The target was a type II toxin-antitoxin system toxin of the RelE/ParE family from Acetobacter, or possibly one domain of it. Its sequence was: MSNQPILEPPYTFKIKKDVLKTLRKLDTPIRERFLSKLMERCYSPYVPSAALRGKLAGYYKIKVGGLRLIYTVVDQKMLLLVVLIDKRENDDVYS

Its site spanned loops, strands and short helical stretches, mixing aromatic and small side chains with charged ones. The binder was a nanobody, numbered here sequentially along the chain, and it began as: DVQLVESGGGLVQPGGSLRLSCAASESISSNTAMAWYRQGPGEQRELVAVIASGGKKEYADSVKGRFTISRDNAKNMVYLLMSNLRPEDTAVYYCNRDPPSPWGQGTQVTVSS

Modelled complex:
Amino acid sequence: MSNQPILEPPYTFKIKKDVLKTLRKLDTPIRERFLSKLMERCYSPYVPSAALRGKLAGYYKIKVGGLRLIYTVVDQKMLLLVVLIDKRENDDVYS
Amino acid sequence: DVQLVESGGGLVQPGGSLRLSCAASESISSNTAMAWYRQGPGEQRELVAVIASGGKKEYADSVKGRFTISRDNAKNMVYLLMSNLRPEDTAVYYCNRDPPSPWGQGTQVTVSS
């Protein structure tokens, strides 16, 4: 066992370049909360209450401050791939 | 890519049980997460259950305690055991991998007296 105790998450994440550019422009507290929540998801990325529906079935969301960050899980690579960030205050409640 | 065929649906009374099956056209690696979704009348397709590559299972709150996802990699099968069925469970049920392959035809589950 080369790893530390189970405090290390089994998944890692990667962020598409266009999403990363958007994250850099956010207020620091909001960006930091997104990254913190994303790191938490790396322990257990399949969160049914955060799962998107319809045409976006198979994707998951993280919400902070009226924005959402959308990721998919590439389980073969133990990887969360962050593919989009947008403004969706009304999205999942009304769809 | 991988073709997925759902079966085991039918008409059942409230409180009843069904076991859905998902057959894959080719070997599904234990490294692939598998999931069940459903789409009710006039509803959007929604996640019901997922079994991750490491075997961890997660369920939508609406089905937790009533549904069980499982897999048999030797047979290239994924299952959904549904217990204590209710009318709101009426839907077409689909299985898929994560990330999703093209959706199959699904299997209809109708819960009605």

All structures and effects on binding came from prediction, and none was measured. A script chose the mutations, applying each round to the best design so far, the incumbent.

At the outset, the binder's Ala33, Val50, Ala52, Glu58 and Asp98 surrounded the target's Tyr46. Binder Thr32 and Ser53 hydrogen-bonded to target Gln76 and Asp75, respectively, while the nanobody's framework covered target residues from Pro48 to Tyr60.

Round 1 introduced A52Y+P100L, which was predicted to be strongly deleterious. Binder Ala52 had rested against target Tyr46, and Pro100, in CDR3, had grazed target Ala57 and Gly58. The variant had no reliable bound arrangement. Crowding of one tyrosine by another was a possible cause, but so was the loss of proline.

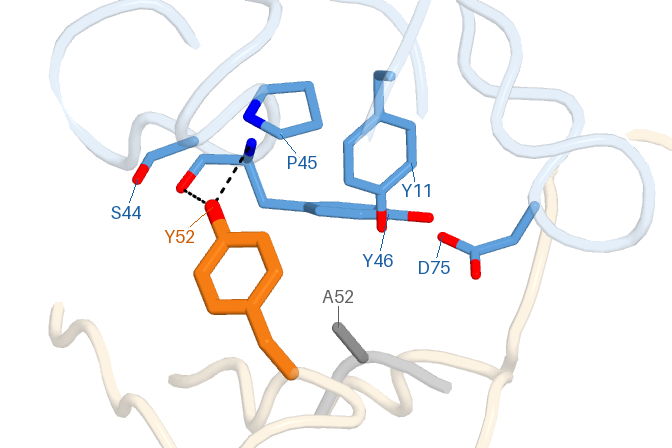
A52Y near target Tyr11, Tyr46 and Asp75, with the old side chain gray, the new one orange and target residues blue. Only one of the repeated predictions is pictured each time, with dashes for its possible hydrogen bonds; the text goes by what most predictions agree on, which may be fewer bonds.

In round 2, S53D+E58D+P100Q was predicted to weaken binding greatly, and no dependable complex emerged. Aspartate at binder position 53 put a negative charge where serine had bonded to target Asp75. Shortening binder Glu58 may also have withdrawn it from target Ser44, Tyr46 and Pro48, though neither effect was isolated.

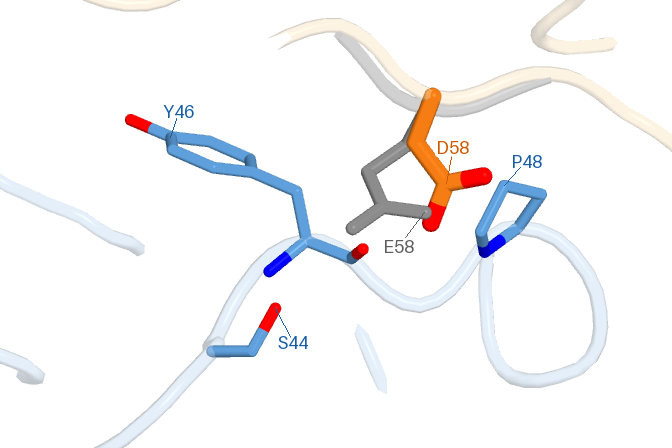
E58D, overlaid on the earlier pose, with target Ser44, Tyr46 and Pro48.

The mutations of round 3, T32S+V50L+P100V, were predicted to be very harmful. Binder Thr32 lost a methyl group at its contact with target Gln76, Val50 grew beside target Tyr46, and Pro100 gave up its ring. The model could not place this variant with confidence, so the responsible change remained unknown.

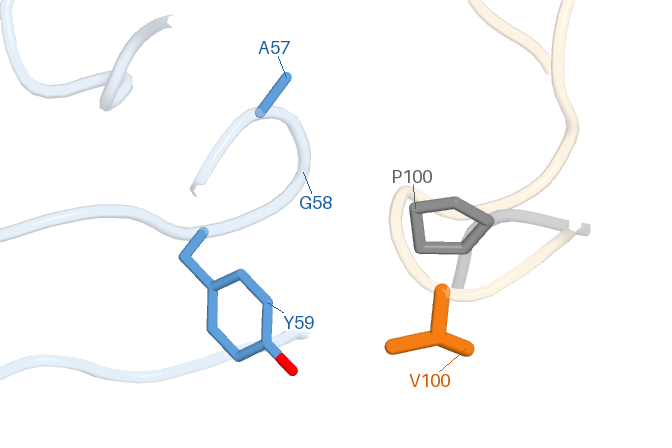
P100V, overlaid on the earlier pose, with target Ala57, Gly58 and Tyr59.

Round 4 tested A52E, which was predicted to be beneficial and became the incumbent. The CDR2 glutamate kept alanine's contact with target Tyr46 and added a hydrogen bond to target Tyr11. Elsewhere, binder Asp98 bonded to target Tyr60 and Pro100 settled against target Ala57, while binder Gln44 left target Gly54. The gains apparently outweighed placing the new carboxylate near the like charge of target Asp75.

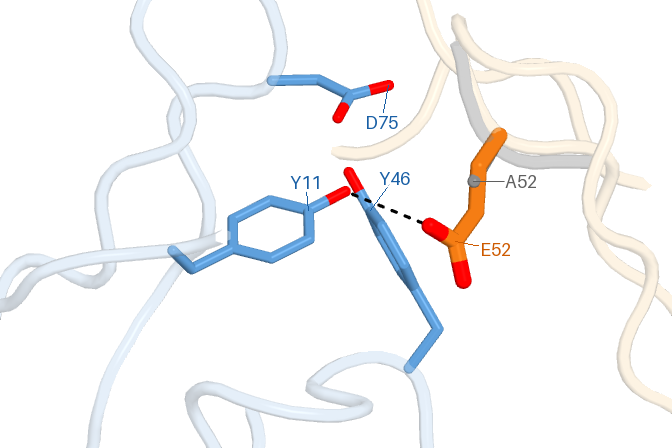
A52E with target Tyr11, Tyr46 and Asp75.

In round 5, E52V+S53K+D98N was predicted to strengthen binding, and all three mutations were carried forward. Binder Val52 still lay against target Tyr46, giving up the bond to Tyr11 but removing the charge near Asp75. Lys53 lost serine's bonds to Asp75 and found no stable partner. Asn98 retained contact with Tyr46 and exchanged its bond to Tyr60 for bonds to target Thr72 and the backbone of Gly58 and Val73.

Unlike a charged aspartate, asparagine can donate hydrogen bonds, which plausibly suited that backbone, although its contribution was not isolated. Binder Pro99 also came to rest on target Val74, while binder Glu58 lost its bond to target Ser44.

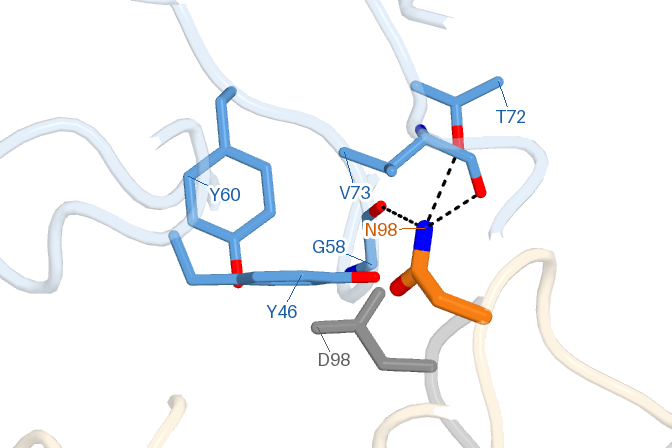
D98N with target Tyr46, Gly58, Tyr60, Thr72 and Val73.

Round 6 brought P99Y, predicted to be highly deleterious. The binder's new tyrosine replaced proline's contact with target Val74, packing on target Thr72 and Tyr59 and hydrogen-bonding to the latter. However, neighboring Asn98 lost its bond to Thr72, suggesting that the new contacts came at the expense of the loop's fit.

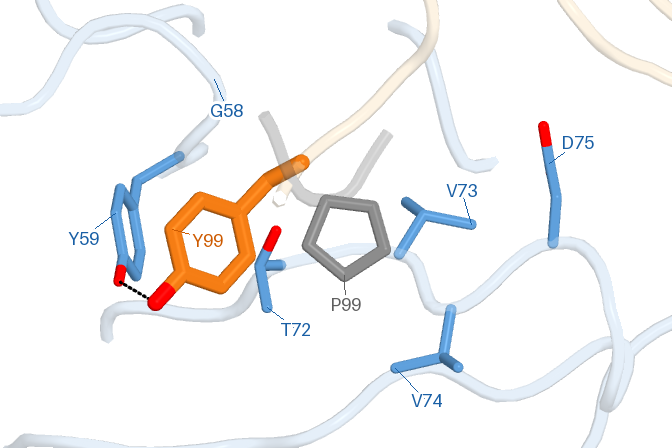
P99Y with target Tyr59, Thr72 and Val74.

P99I, in round 7, was predicted to be very harmful, and it left no convincing binding mode. Isoleucine might have offered target Val74 a hydrophobic partner, but like tyrosine it lacked the ring that restrains the backbone. Binder Pro99 therefore seemed to matter for its shape as well as its nonpolar surface.

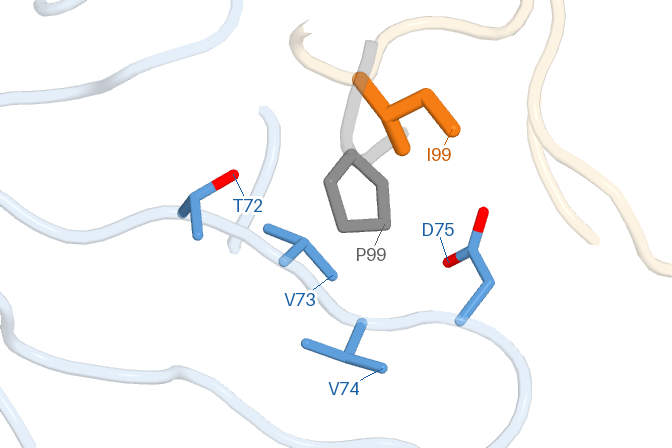
P99I with target Thr72, Val73, Val74 and Asp75.

Round 8 combined Y59W+N98V and was predicted to weaken binding sharply, with no reliable placement on the target. The binder's Tyr59 had only brushed target Pro48, whereas Asn98 had bonded to target Gly58, Thr72 and Val73. Valine's side chain cannot form hydrogen bonds, making it the likelier cause, though tryptophan could have contributed.

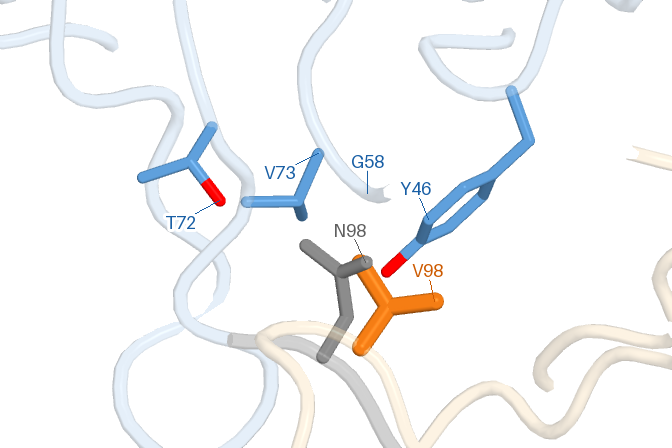
N98V with target Tyr46, Gly58, Thr72 and Val73.

For round 9, the mutation was P100I, predicted to be strongly deleterious. Binder Pro100 had lain against target Gly58, and the variant's position was too uncertain to interpret. A compact, rigid ring probably suited this glycine surface better than a branched chain. Losing Pro100 might thus also have contributed to the results of rounds 1 to 3.

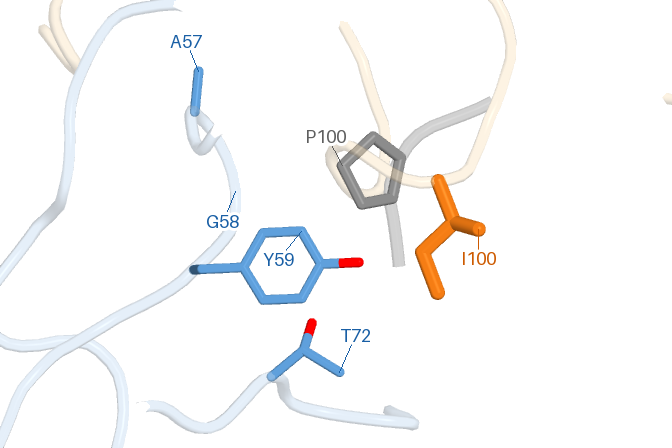
P100I, overlaid on the earlier pose, with target Ala57, Gly58, Tyr59 and Thr72.

In round 10, Y59R+P99S was predicted to be very harmful, and no credible complex formed. Arginine altered the binder's marginal contact with target Pro48, while serine removed the proline against target Val74. The result fitted a need for Pro99 without establishing the effect of arginine.

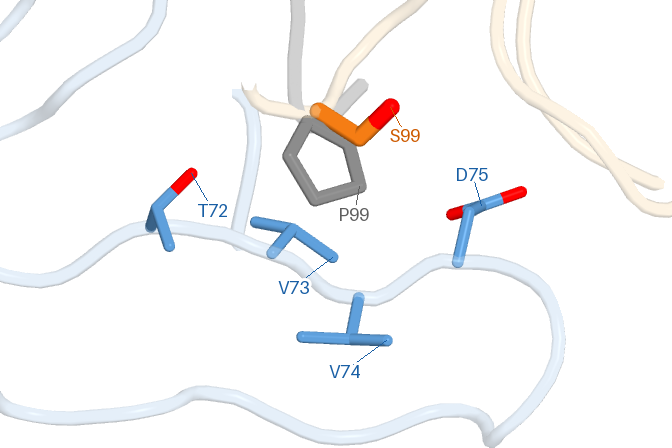
P99S, overlaid on the earlier pose, with target Thr72, Val73, Val74 and Asp75.

Round 11 paired N31R+S101G, which was predicted to be helpful and became the incumbent. Binder Asn31, in CDR1, had skimmed target Asp75, but arginine made no lasting contact. Neither serine nor glycine at position 101 engaged the target, and binder Arg45 lost a contact with target Ala57. The contacts did not explain the gain, though a change in loop conformation or overall charge might have.

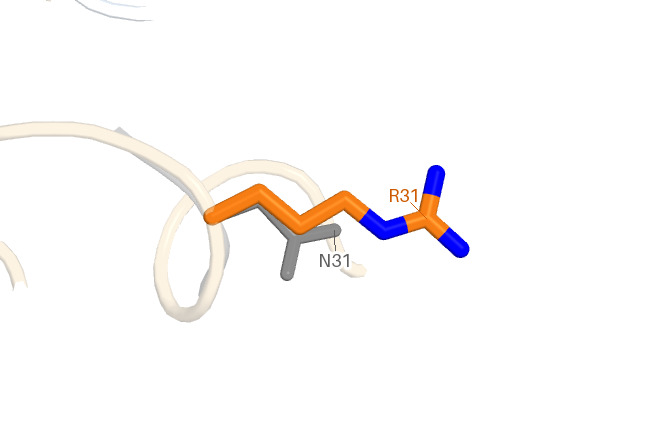
N31R, with no target residue near enough to be drawn.

In round 12, V52A+K53R+P100N was predicted to weaken binding substantially. Binder Ala52 still met target Tyr46, Arg53 made fuller contact with target Met78 than lysine had, and Asn100 bonded to target Tyr59 in place of proline's packing on Gly58. Yet binder Asn98 lost Tyr46 and its bond to Gly58, and Thr32 lost the bond it made to target Asp75 in the incumbent. Peripheral gains apparently could not offset these central losses.

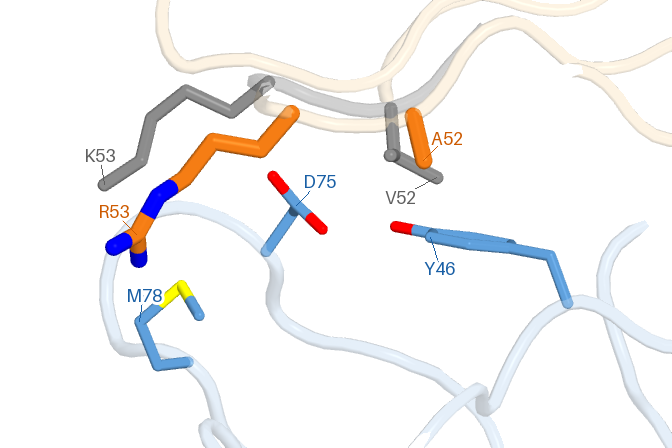
K53R and V52A with target Tyr46, Asp75 and Met78.

Round 13 tested T32H, predicted to be markedly deleterious. Histidine bonded to target Gln76 instead of Asp75. Binder Ala33 and Asn98 both lost the backbone bonds to Asp75 present in the incumbent, and Asn98 also released target Gly58. The larger ring seemed to disturb CDR1 and CDR3 together.

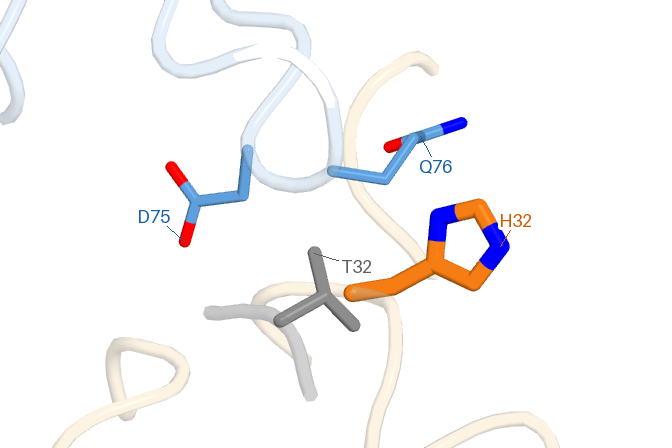
T32H with target Asp75 and Gln76.

I28F+N98R followed in round 14 and was predicted to be very harmful, leaving the binding mode unresolved. Phenylalanine enlarged the binder residue that packed on target Gln76. Arginine can donate hydrogen bonds, but it was probably too long for asparagine's place among target Gly58, Thr72 and Val73. The two effects could not be separated.

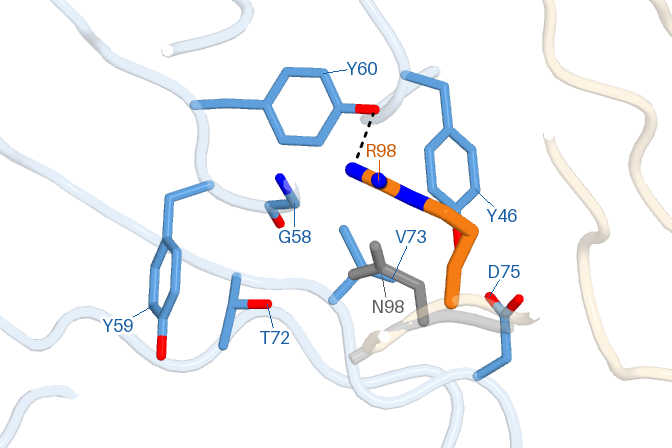
N98R with target Tyr46, Gly58, Thr72, Val73 and Asp75.

In round 15, T32L was predicted to weaken binding severely. Leucine packed against target Gln76 but had no hydroxyl to offer Asp75, and binder Asn98 lost its bonds to target Gly58 and Thr72. As with histidine, the disturbance reached CDR3, suggesting that threonine's small size and hydroxyl helped seat both loops.

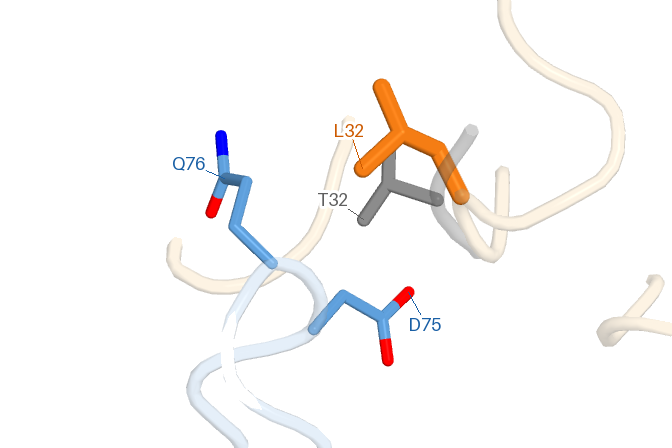
T32L with target Asp75 and Gln76.

Round 16 introduced T32K+K53R+P99I, predicted to be strongly deleterious. Despite its complementary charge, binder Lys32 only grazed target Asp75 and Gln76. Arg53 lay on target Met78, while Ile99 left target Val74 for faint contact with Ala57 and Gly58. Binder Asn98 traded its bonds to target Gly58, Thr72 and Val73 for one to Tyr60, the partner of the earlier aspartate. P99I had already been predicted to be harmful alone and may have sufficed here.

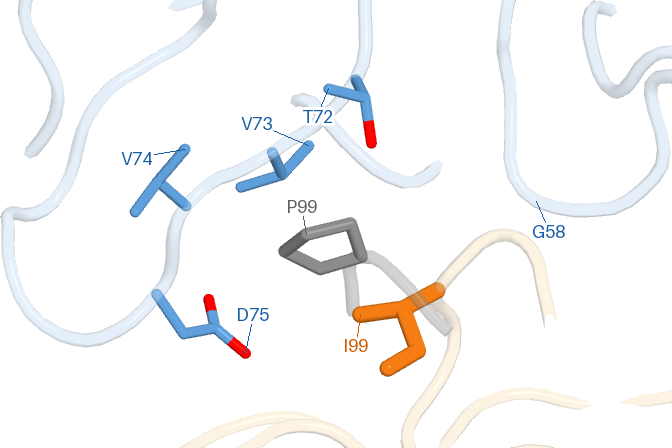
P99I with target Gly58, Thr72, Val73, Val74 and Asp75.

In round 17, V50S+Y59I+N98Q was predicted to be highly harmful, and no trustworthy arrangement was found. Serine reduced the binder's nonpolar surface against target Tyr46, and isoleucine replaced the ring near target Pro48. Glutamine kept the amide of Asn98 but extended it by a carbon, possibly spoiling its hydrogen-bond geometry. Any of these could have contributed.

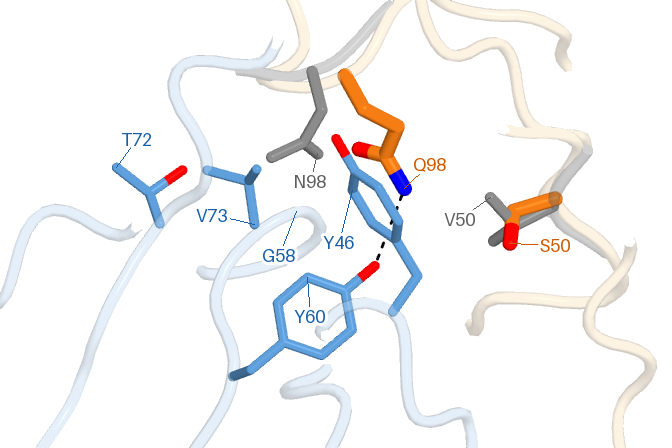
N98Q and V50S with target Tyr46, Gly58, Tyr60, Thr72 and Val73.

Round 18 tested A33Y, which was predicted to weaken binding greatly. Binder Ala33 had fitted against target Tyr46 and Asp75, bonding to the latter through its backbone. The variant could not be placed reliably, most likely because that space held a methyl group but not an aromatic ring.

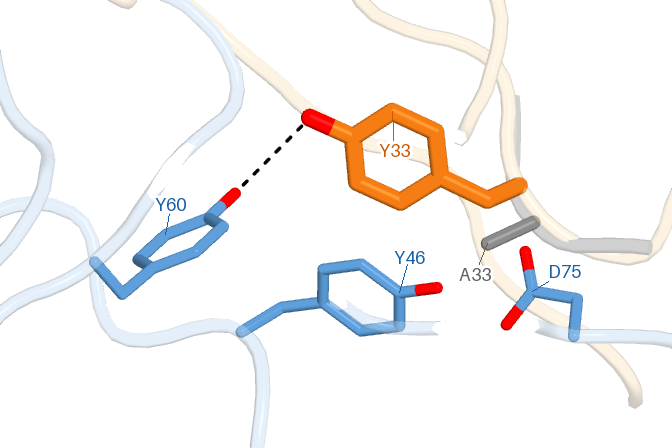
A33Y with target Tyr46, Tyr60 and Asp75.

In round 19, R31N+T32N+Y59F was predicted to be deleterious, though less so than the other rejected variants. Binder Asn31 brushed target Gln76, and Phe59 kept the slight contact with target Pro48. Asn32 bonded to target Tyr11 instead of Asp75, while binder Asn98 gave up target Gly58 and Thr72 for Tyr60. This resembled the other disturbances at position 32, although reverting Arg31 may also have mattered.

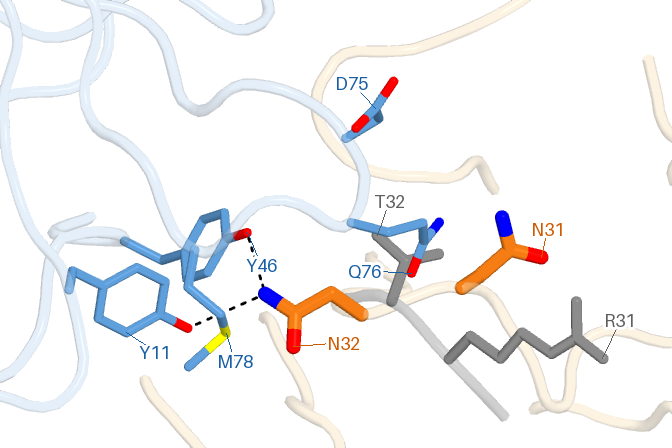
T32N and R31N with target Tyr11, Tyr46, Asp75, Gln76 and Met78.

The best design was therefore the incumbent from round 11, carrying N31R+A52V+S53K+D98N+S101G relative to the start. It had a confidently modelled interface and was predicted to bind far better than the starting nanobody. Its sequence was: DVQLVESGGGLVQPGGSLRLSCAASESISSRTAMAWYRQGPGEQRELVAVIVKGGKKEYADSVKGRFTISRDNAKNMVYLLMSNLRPEDTAVYYCNRNPPGPWGQGTQVTVSS

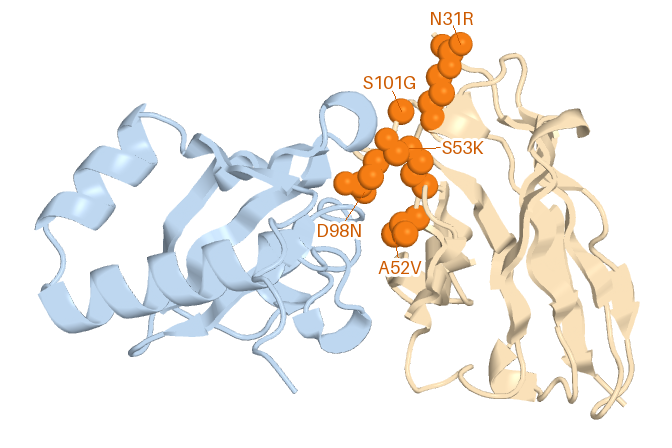
The final complex, with the target pale blue, the binder pale orange and side chains that differ from the start as orange spheres.

The predictions favored compact nonpolar side chains around the target's Tyr46, supplied by binder Ala33, Val50 and Val52, although glutamate was also accommodated at 52. They favored a short amide at binder position 98, bonding to target Thr72 and the backbone of Gly58 and Val73, and threonine at 32, bonding to target Asp75. Prolines at 99 and 100 were preferred against target Val74 and Gly58. Framework contacts completed the interface, with binder Leu47 on target Pro48, Ala51 and Tyr60, Tyr37 and Trp103 on Ala57, and Arg45 bonded to Gly54 through the backbone. These positions were never varied, and the individual value of Arg31, Lys53 and Gly101 remained unresolved.

The changes to avoid, on these predictions, were added bulk at binder positions 32 and 33, replacement of either CDR3 proline, and probably a longer or nonpolar residue at 98. New contacts at the edge did not compensate in any variant that disrupted the hydrogen bonds of Asn98.